# Fitting a nanobody to a RelE/ParE family toxin

This site asks a binder to handle several kinds of chemistry at once. A helix displays hydrophobic side chains beside a glutamate, while the neighbouring strands and loops offer backbone hydrogen-bonding groups, aromatic rings and charges of both signs. The target is a bacterial RelE/ParE family toxin from a type II toxin-antitoxin system, and the binder is a nanobody. All structures here are predicted, and every verdict on binding is computed from them rather than measured.

Target sequence: MSAVDHYAATAGPRVAAGFVDALEAALRHIGQHPRSGSPRFGQELDLPGLRCWGLKRYPYLAFYIEREDHIDLWRVLHSKQDIPAWLQGLAD

Starting nanobody: EVQLVESGGGVVQPGGSLRLSCAASGFTVSNQLLYWYRQAAGIERELIASILDDGGTLYADSVKGRFTISRDNSENTMYLQMNSLRAEDTGLYYCVKLATRIPRNSDNLDVWGQGTLVTVSS

Co-folded model of the target and the binder:
Amino acid sequence: MSAVDHYAATAGPRVAAGFVDALEAALRHIGQHPRSGSPRFGQELDLPGLRCWGLKRYPYLAFYIEREDHIDLWRVLHSKQDIPAWLQGLAD
Amino acid sequence: EVQLVESGGGVVQPGGSLRLSCAASGFTVSNQLLYWYRQAAGIERELIASILDDGGTLYADSVKGRFTISRDNSENTMYLQMNSLRAEDTGLYYCVKLATRIPRNSDNLDVWGQGTLVTVSS
């Protein structure tokens, strides 16, 4: 991975950003479109307001809750983890 | 107030080792997304290591196998163990935390430390 990748997430045609760049792009999307994330885990686990959004090119989900004036980022979990356990604090 | 303070930098010979520390205040390091960047003179910052919410780690190819990121919850500190150091590892090393309260229209998603200098020279 090249030494210059932190600019690539905002500039377009450069080498694709690494994991942190993908995560930050997902969070900017969530900030602008908080209702675009899936409510499925929140509904299944009775965690009102919880949504998730997938990271581009990485098998990770960002879990968040929309508040009145901001977004609370709860967890960033690999999609193959035991997500119910991690969201309810049962796993480290 | 969230703050990050790096330490442990210094001058070391090629092939040597250093451990950098990132002491956190205003939050606990457990279950946080934390990372290390470095910047050599005249070069853009490089993301070199990340430790994820679930404890997983990711590394840039330039440091994989030589550097290890970790955190110690009892010390509230993140570490970067750097082994087999090379001249190209010279630079200013920053620890960074991803914000967990995200304003809807803010570009500022990260909290940065001041950096600690690592010089690899014979």

Numbering runs sequentially along each chain, without an antibody scheme. At the start, nanobody Tyr35, Leu47, Leu52, Leu58 and Leu98 cover Phe19, Val20, Leu23 and Leu27 on the target helix. CDR3 pairs its backbone with target Ile71 and Leu73, and Asp53 in CDR2 forms a salt bridge with target Arg75. All replacements are in the nanobody, and each mutant is built on, and compared with, the best design so far.

## Mutant 1

Tyr35Asn + Thr100Ser + Leu109Lys is predicted to weaken binding. No reliable pose emerges, so only the old contacts can guide us. Tyr35 rests on target Val20, Thr100 pairs with the backbone of target Leu73, and Leu109 lies against target Glu24 and Arg28. Losing hydrophobic surface along the helix is a plausible cost.

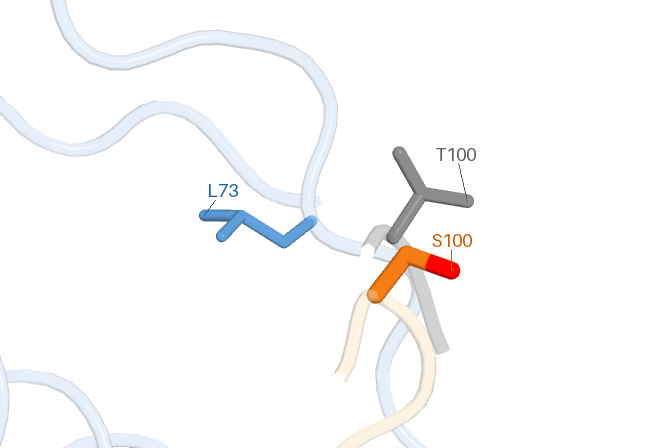
Thr100Ser beside target Leu73, with the old side chain gray, the new one orange and the target blue. Throughout, dashed lines are the polar contacts of just the one model drawn; the text follows the consensus of the predictions, so the two can differ.

## Mutant 2

With Gly56Val + Asp110Tyr, the modelled interface improves greatly. Asp110 holds a negative charge close to target Glu24, whereas tyrosine lies against that glutamate and hydrogen-bonds to it. Val56 only grazes target Val4 and Tyr60, and nanobody Asp54 gains a hydrogen bond to that Tyr60. Relief of repulsion seems the likeliest explanation, though the valine may contribute. Both replacements are carried forward.

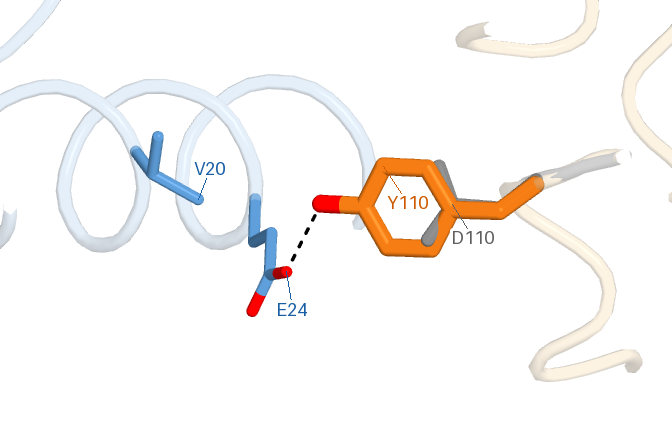
Asp110Tyr near target Val20 and Glu24, with the old binder laid onto the new pose.

## Mutant 3

Asp54Tyr + Thr100Glu + Arg101Ser underperforms in silico. Residue 54 leaves target Tyr60 and Trp86 for His78, Lys80 and Gln81. Glu100 keeps the backbone pairing, but Ser101 gives up arginine's salt bridge to target Asp69 and hydrogen bond to His70. Nanobody Asp53 also loses its bridge to target Arg75, so poorer charge pairing may be responsible.

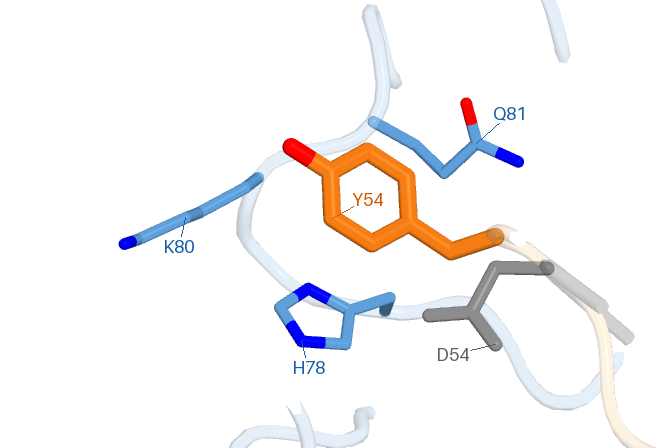
Asp54Tyr with target His78, Lys80 and Gln81, the old binder superposed on the new pose.

## Mutant 4

Predicted binding is sharply reduced by Leu98Trp + Tyr110Asn, and the nanobody cannot be placed with confidence. Leu98 sits against target Leu27 and Leu73, between helix and strand, where an indole may be too bulky. Asparagine also removes the ring that lies on target Glu24.

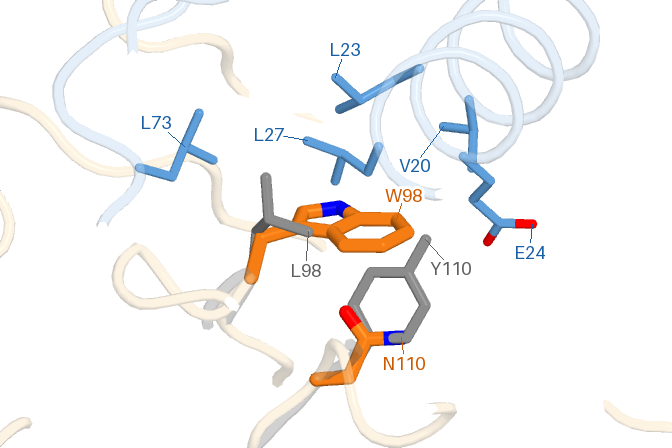
Leu98Trp + Tyr110Asn laid onto the earlier pose, near target Leu23, Glu24, Leu27 and Leu73.

## Mutant 5

Ser50Phe + Arg104Thr + Tyr110His is predicted to impair binding. Phe50 adds contact with target Phe19 and Val20, and His110 retains the hydrogen bond to target Glu24. Thr104, however, settles on target His70 and Ile71 without arginine's salt bridge to Glu66 or its bond to the Arg67 backbone. These losses, with that of the bond from nanobody Asp54 to target Tyr60, may outweigh the added packing.

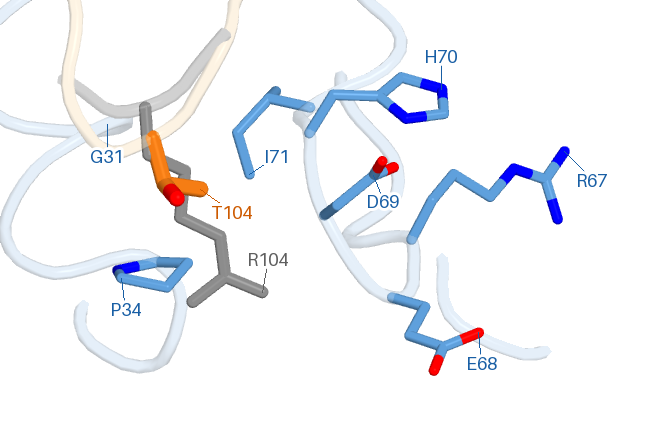
Arg104Thr beside target Gly31, Pro34 and the stretch from Arg67 to Ile71.

## Mutant 6

The modelled interface deteriorates markedly with Asp54Asn + Val56Ile. Asn54 hydrogen-bonds to target Gln81, abandoning Tyr60 and Trp86, while Ile56 makes firmer contact with target Val4. The carboxylate may matter, or the larger neighbour may shift CDR2, but the contacts hardly explain so large a drop.

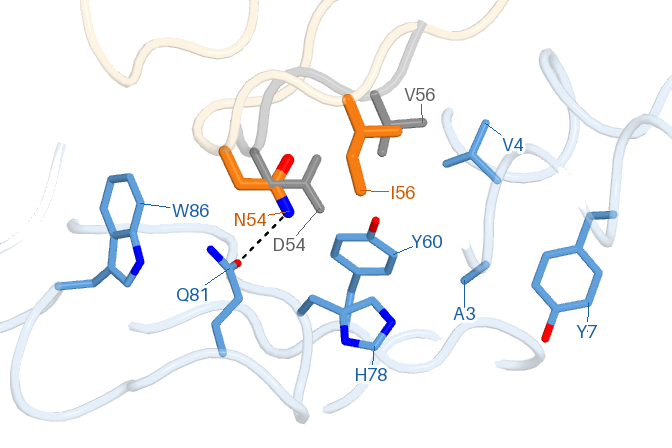
Asp54Asn + Val56Ile among target Val4, Tyr60, Gln81 and Trp86.

## Mutant 7

Asp54Tyr + Tyr110Ser underperforms by a wide margin in silico. Tyr54 trades the hydrogen bond with target Tyr60 for one with Arg75, and Ser110 no longer holds target Glu24. Nanobody Asp53 and Leu98 also lose packing against target Val76 and Leu73 respectively, suggesting that the disturbance reaches the centre of the interface.

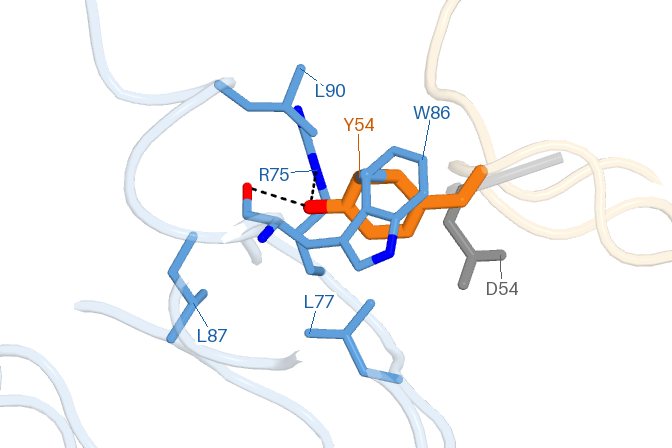
Asp54Tyr with target Arg75, Leu77 and Trp86, the old binder overlaid on the new pose.

## Mutant 8

Leu58Ile + Arg104Tyr + Tyr110Leu is predicted to strengthen binding. Tyr104 forfeits the salt bridge to target Glu66 but nestles against Gly31, Pro34, Asp69, His70 and Ile71, hydrogen-bonding to the backbone of Arg67 and His70. Ile58 keeps target Phe19 and adds Ala16. Leu110 scarcely reaches target Glu24, so the other two replacements probably compensate for it. All three are carried forward.

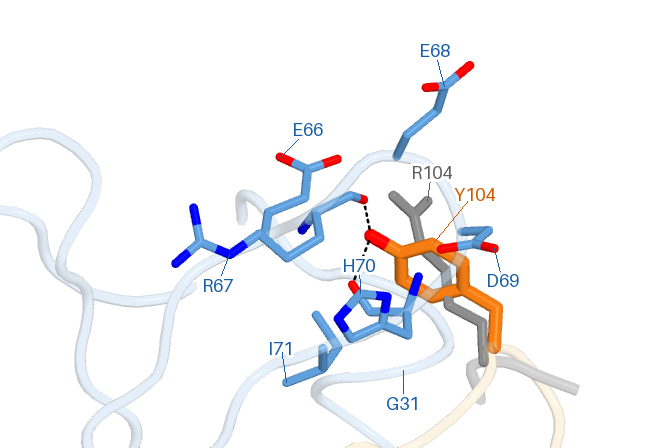
Arg104Tyr beside target Gly31 and the segment from Glu66 to Ile71.

## Mutant 9

Ala99Arg + Leu110Tyr outperforms the best design so far in silico. Tyrosine recovers both its packing and its hydrogen bond with target Glu24, while Arg99, like the alanine before it, only brushes target Leu73. The contacts point to the tyrosine, although an indirect effect of the arginine is possible. Both replacements stay.

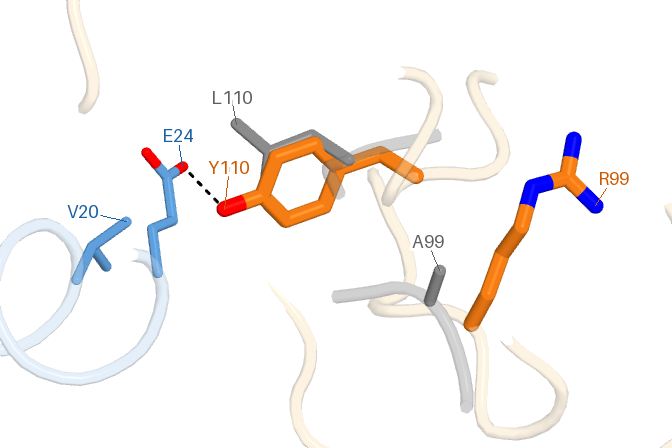
Ala99Arg + Leu110Tyr, shown with target Val20 and Glu24.

## Mutant 10

With Asp53Glu + Asp54Gln + Thr100Val, predicted binding is reduced. Glu53 preserves the bridge to target Arg75 and the bond to the Val76 backbone, but no longer packs against Val76. Gln54 bonds to the backbone of target His78 instead of to Tyr60, and Val100 maintains the strand pairing. The longer CDR2 side chains may fit less snugly.

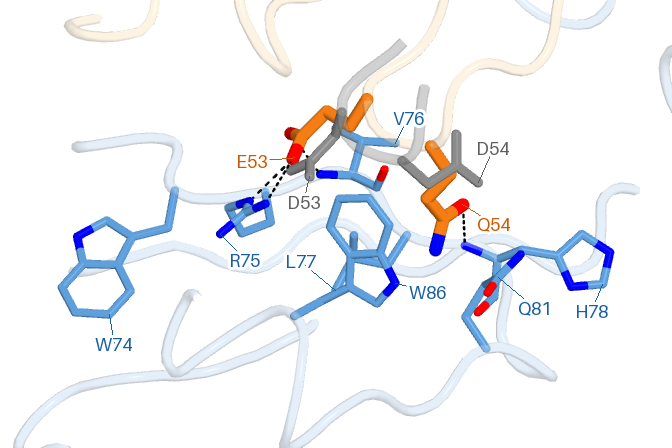
Asp53Glu + Asp54Gln near target Arg75, Val76, His78, Gln81 and Trp86.

## Mutant 11

Thr100Trp + Tyr110Leu is predicted to weaken binding substantially. Trp100 keeps the backbone bond and adds contact with target Leu73 and Trp74. Meanwhile Leu110 loses the hydrogen bond to target Glu24, and nanobody Arg101 loses its bridge to target Asp69. Since Leu110 is tolerated in mutant 8, the bulky tryptophan may share the blame.

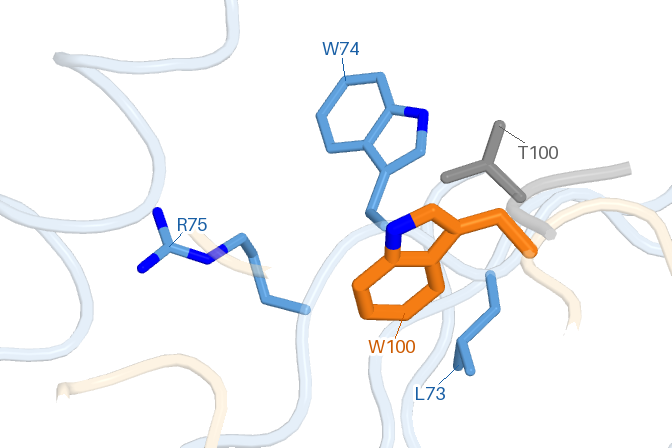
Thr100Trp alongside target Leu73, Trp74 and Arg75.

## Mutant 12

Asp54Val + Asp107Ile + Leu109Asn makes the modelled interface deteriorate severely. Val54 still touches target Trp86, but its side chain cannot hydrogen-bond to Tyr60, and Asn109 loses leucine's contact with target Glu24. Residue 107 has no stable partner on the target in either form, so any effect there is presumably indirect.

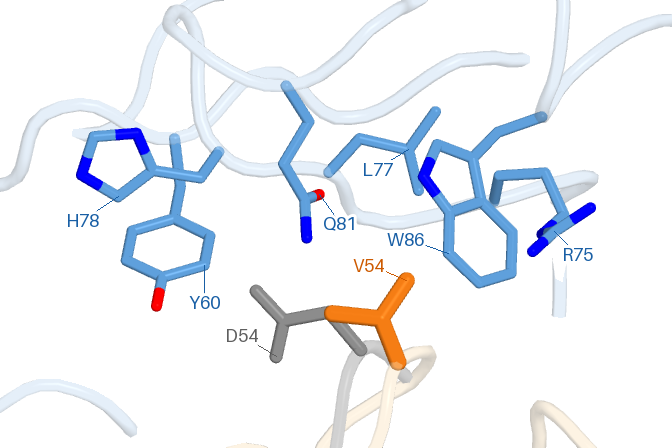
Asp54Val among target Tyr60, Gln81 and Trp86.

## Mutant 13

Thr100Leu + Tyr104Leu + Leu109Phe underperforms in silico. Leu100 preserves the strand pairing, Phe109 spreads over target Glu24, Leu27 and Arg28, and nanobody Asp107 gains a bridge to that arginine. Leu104, though, loses target Gly31 and swaps tyrosine's hydrogen bonds for a backbone bond to Asp69. Nanobody Leu98 also slips off target Leu23 and Leu27, and the peripheral gains apparently fail to cover these losses.

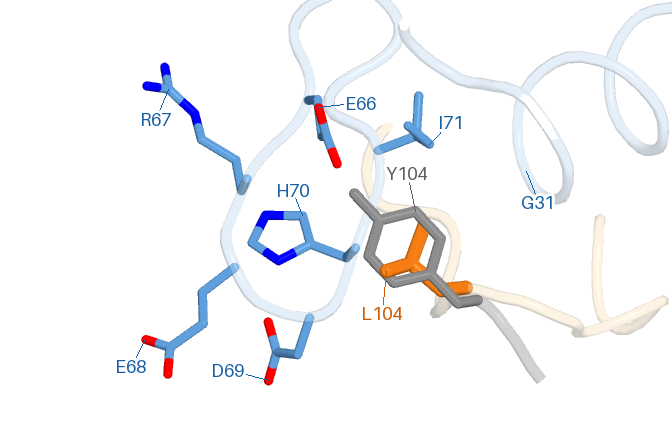
Tyr104Leu with target Gly31 and residues Glu66 to Ile71.

## Mutant 14

Predicted binding is greatly reduced with Asp53Leu + Val56Pro + Tyr104Gln. There is no trustworthy pose to inspect. Leucine cannot reproduce aspartate's polar bonds to target Arg75 and Val76, proline may distort CDR2, and glutamine lacks the ring that fits beside target Gly31 and His70. Any of these could contribute.

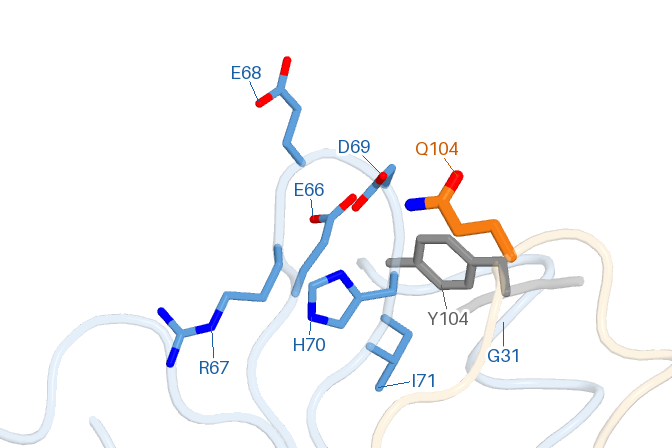
Tyr104Gln near target Gly31 and the Glu66 to Ile71 segment.

## Mutant 15

Asn31Asp + Tyr110His is predicted to impair binding. An acid near target Arg75 looks attractive, yet Asp31 makes only glancing contact where asparagine forms a hydrogen bond. His110 stays against target Glu24 without a hydrogen bond this time, and nanobody Asp54 switches its bond from target Tyr60 to Gln81. The added charge seems not to repay these changes.

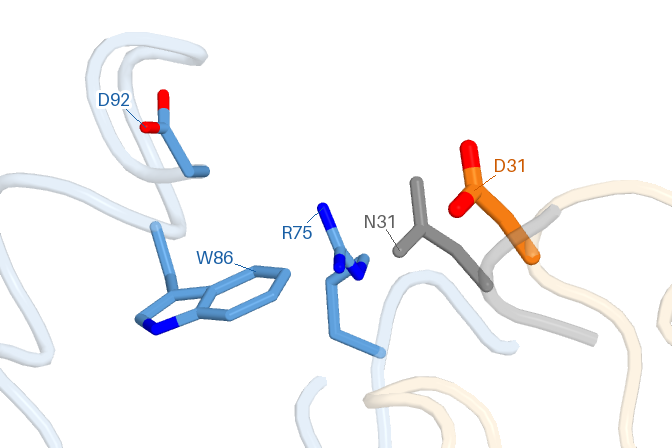
Asn31Asp with target Arg75, Trp86 and Asp92.

## Mutant 16

With Asp53Asn + Val56Ala + Leu98Ile, the modelled interface deteriorates sharply. Asn53 retains the bond to the backbone of target Val76 but loses its packing and the Arg75 salt bridge. Ala56 falls out of contact, and nanobody Asp54 loses its bond to target Tyr60. Ile98 touches the same target leucines as before, which suggests that the damage lies mainly in CDR2.

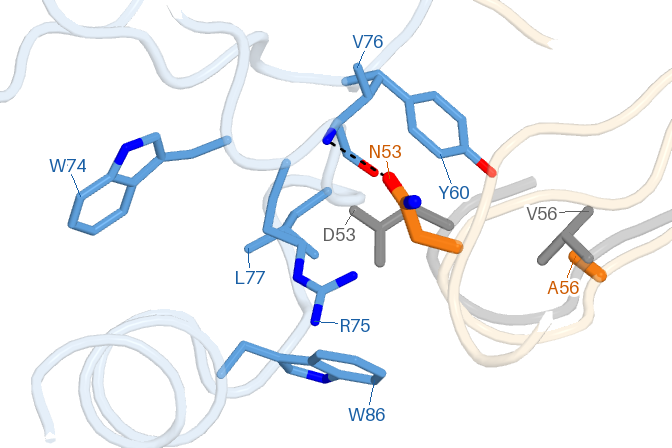
Asp53Asn + Val56Ala near target Tyr60, Arg75 and Val76.

## What this target wants from a binder

The best design overall is mutant 9, which carries Gly56Val + Leu58Ile + Ala99Arg + Arg104Tyr + Asp110Tyr relative to the start and far outperforms it in silico.

Final nanobody: EVQLVESGGGVVQPGGSLRLSCAASGFTVSNQLLYWYRQAAGIERELIASILDDGVTIYADSVKGRFTISRDNSENTMYLQMNSLRAEDTGLYYCVKLRTRIPYNSDNLYVWGQGTLVTVSS

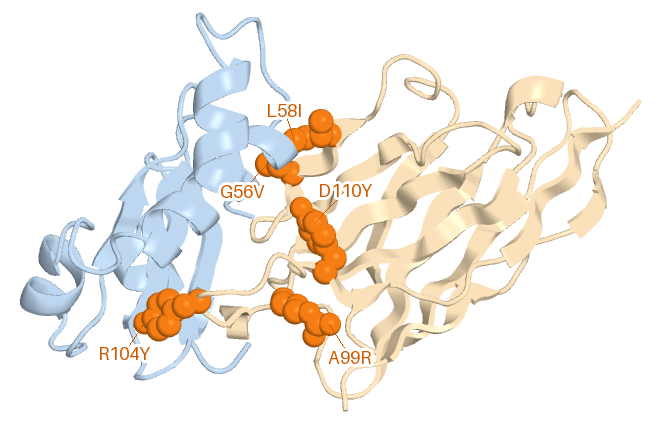
The final complex, with the target pale blue, the nanobody pale orange and side chains that differ from the start as orange spheres.

Every mutant combines replacements, so preferences at single positions are inferences. The predictions favor a hydrophobic cover for target Phe19, Val20, Leu23 and Leu27, supplied by nanobody Leu33, Tyr35, Leu47, Leu52, Ile58, Leu98 and Ile102. Beside it, the backbones of nanobody Thr100 and Ile102 pair with target Leu73 and Ile71.

Around this core, the models favor short acidic side chains at nanobody positions 53 and 54, facing target Arg75 and Tyr60, and arginine at 101, facing target Asp69. Tyrosine suits nanobody positions 104 and 110, where it combines packing with hydrogen bonds, to the target's Arg67 to His70 turn and to its Glu24 respectively.

The predictions argue against an acid next to target Glu24, against neutralizing or lengthening nanobody Asp53 and Asp54, and against tryptophan at nanobody position 98 or 100. They also discourage judging a replacement by its new contacts alone, because several mutants add packing, lose established polar bonds and are predicted to bind less well.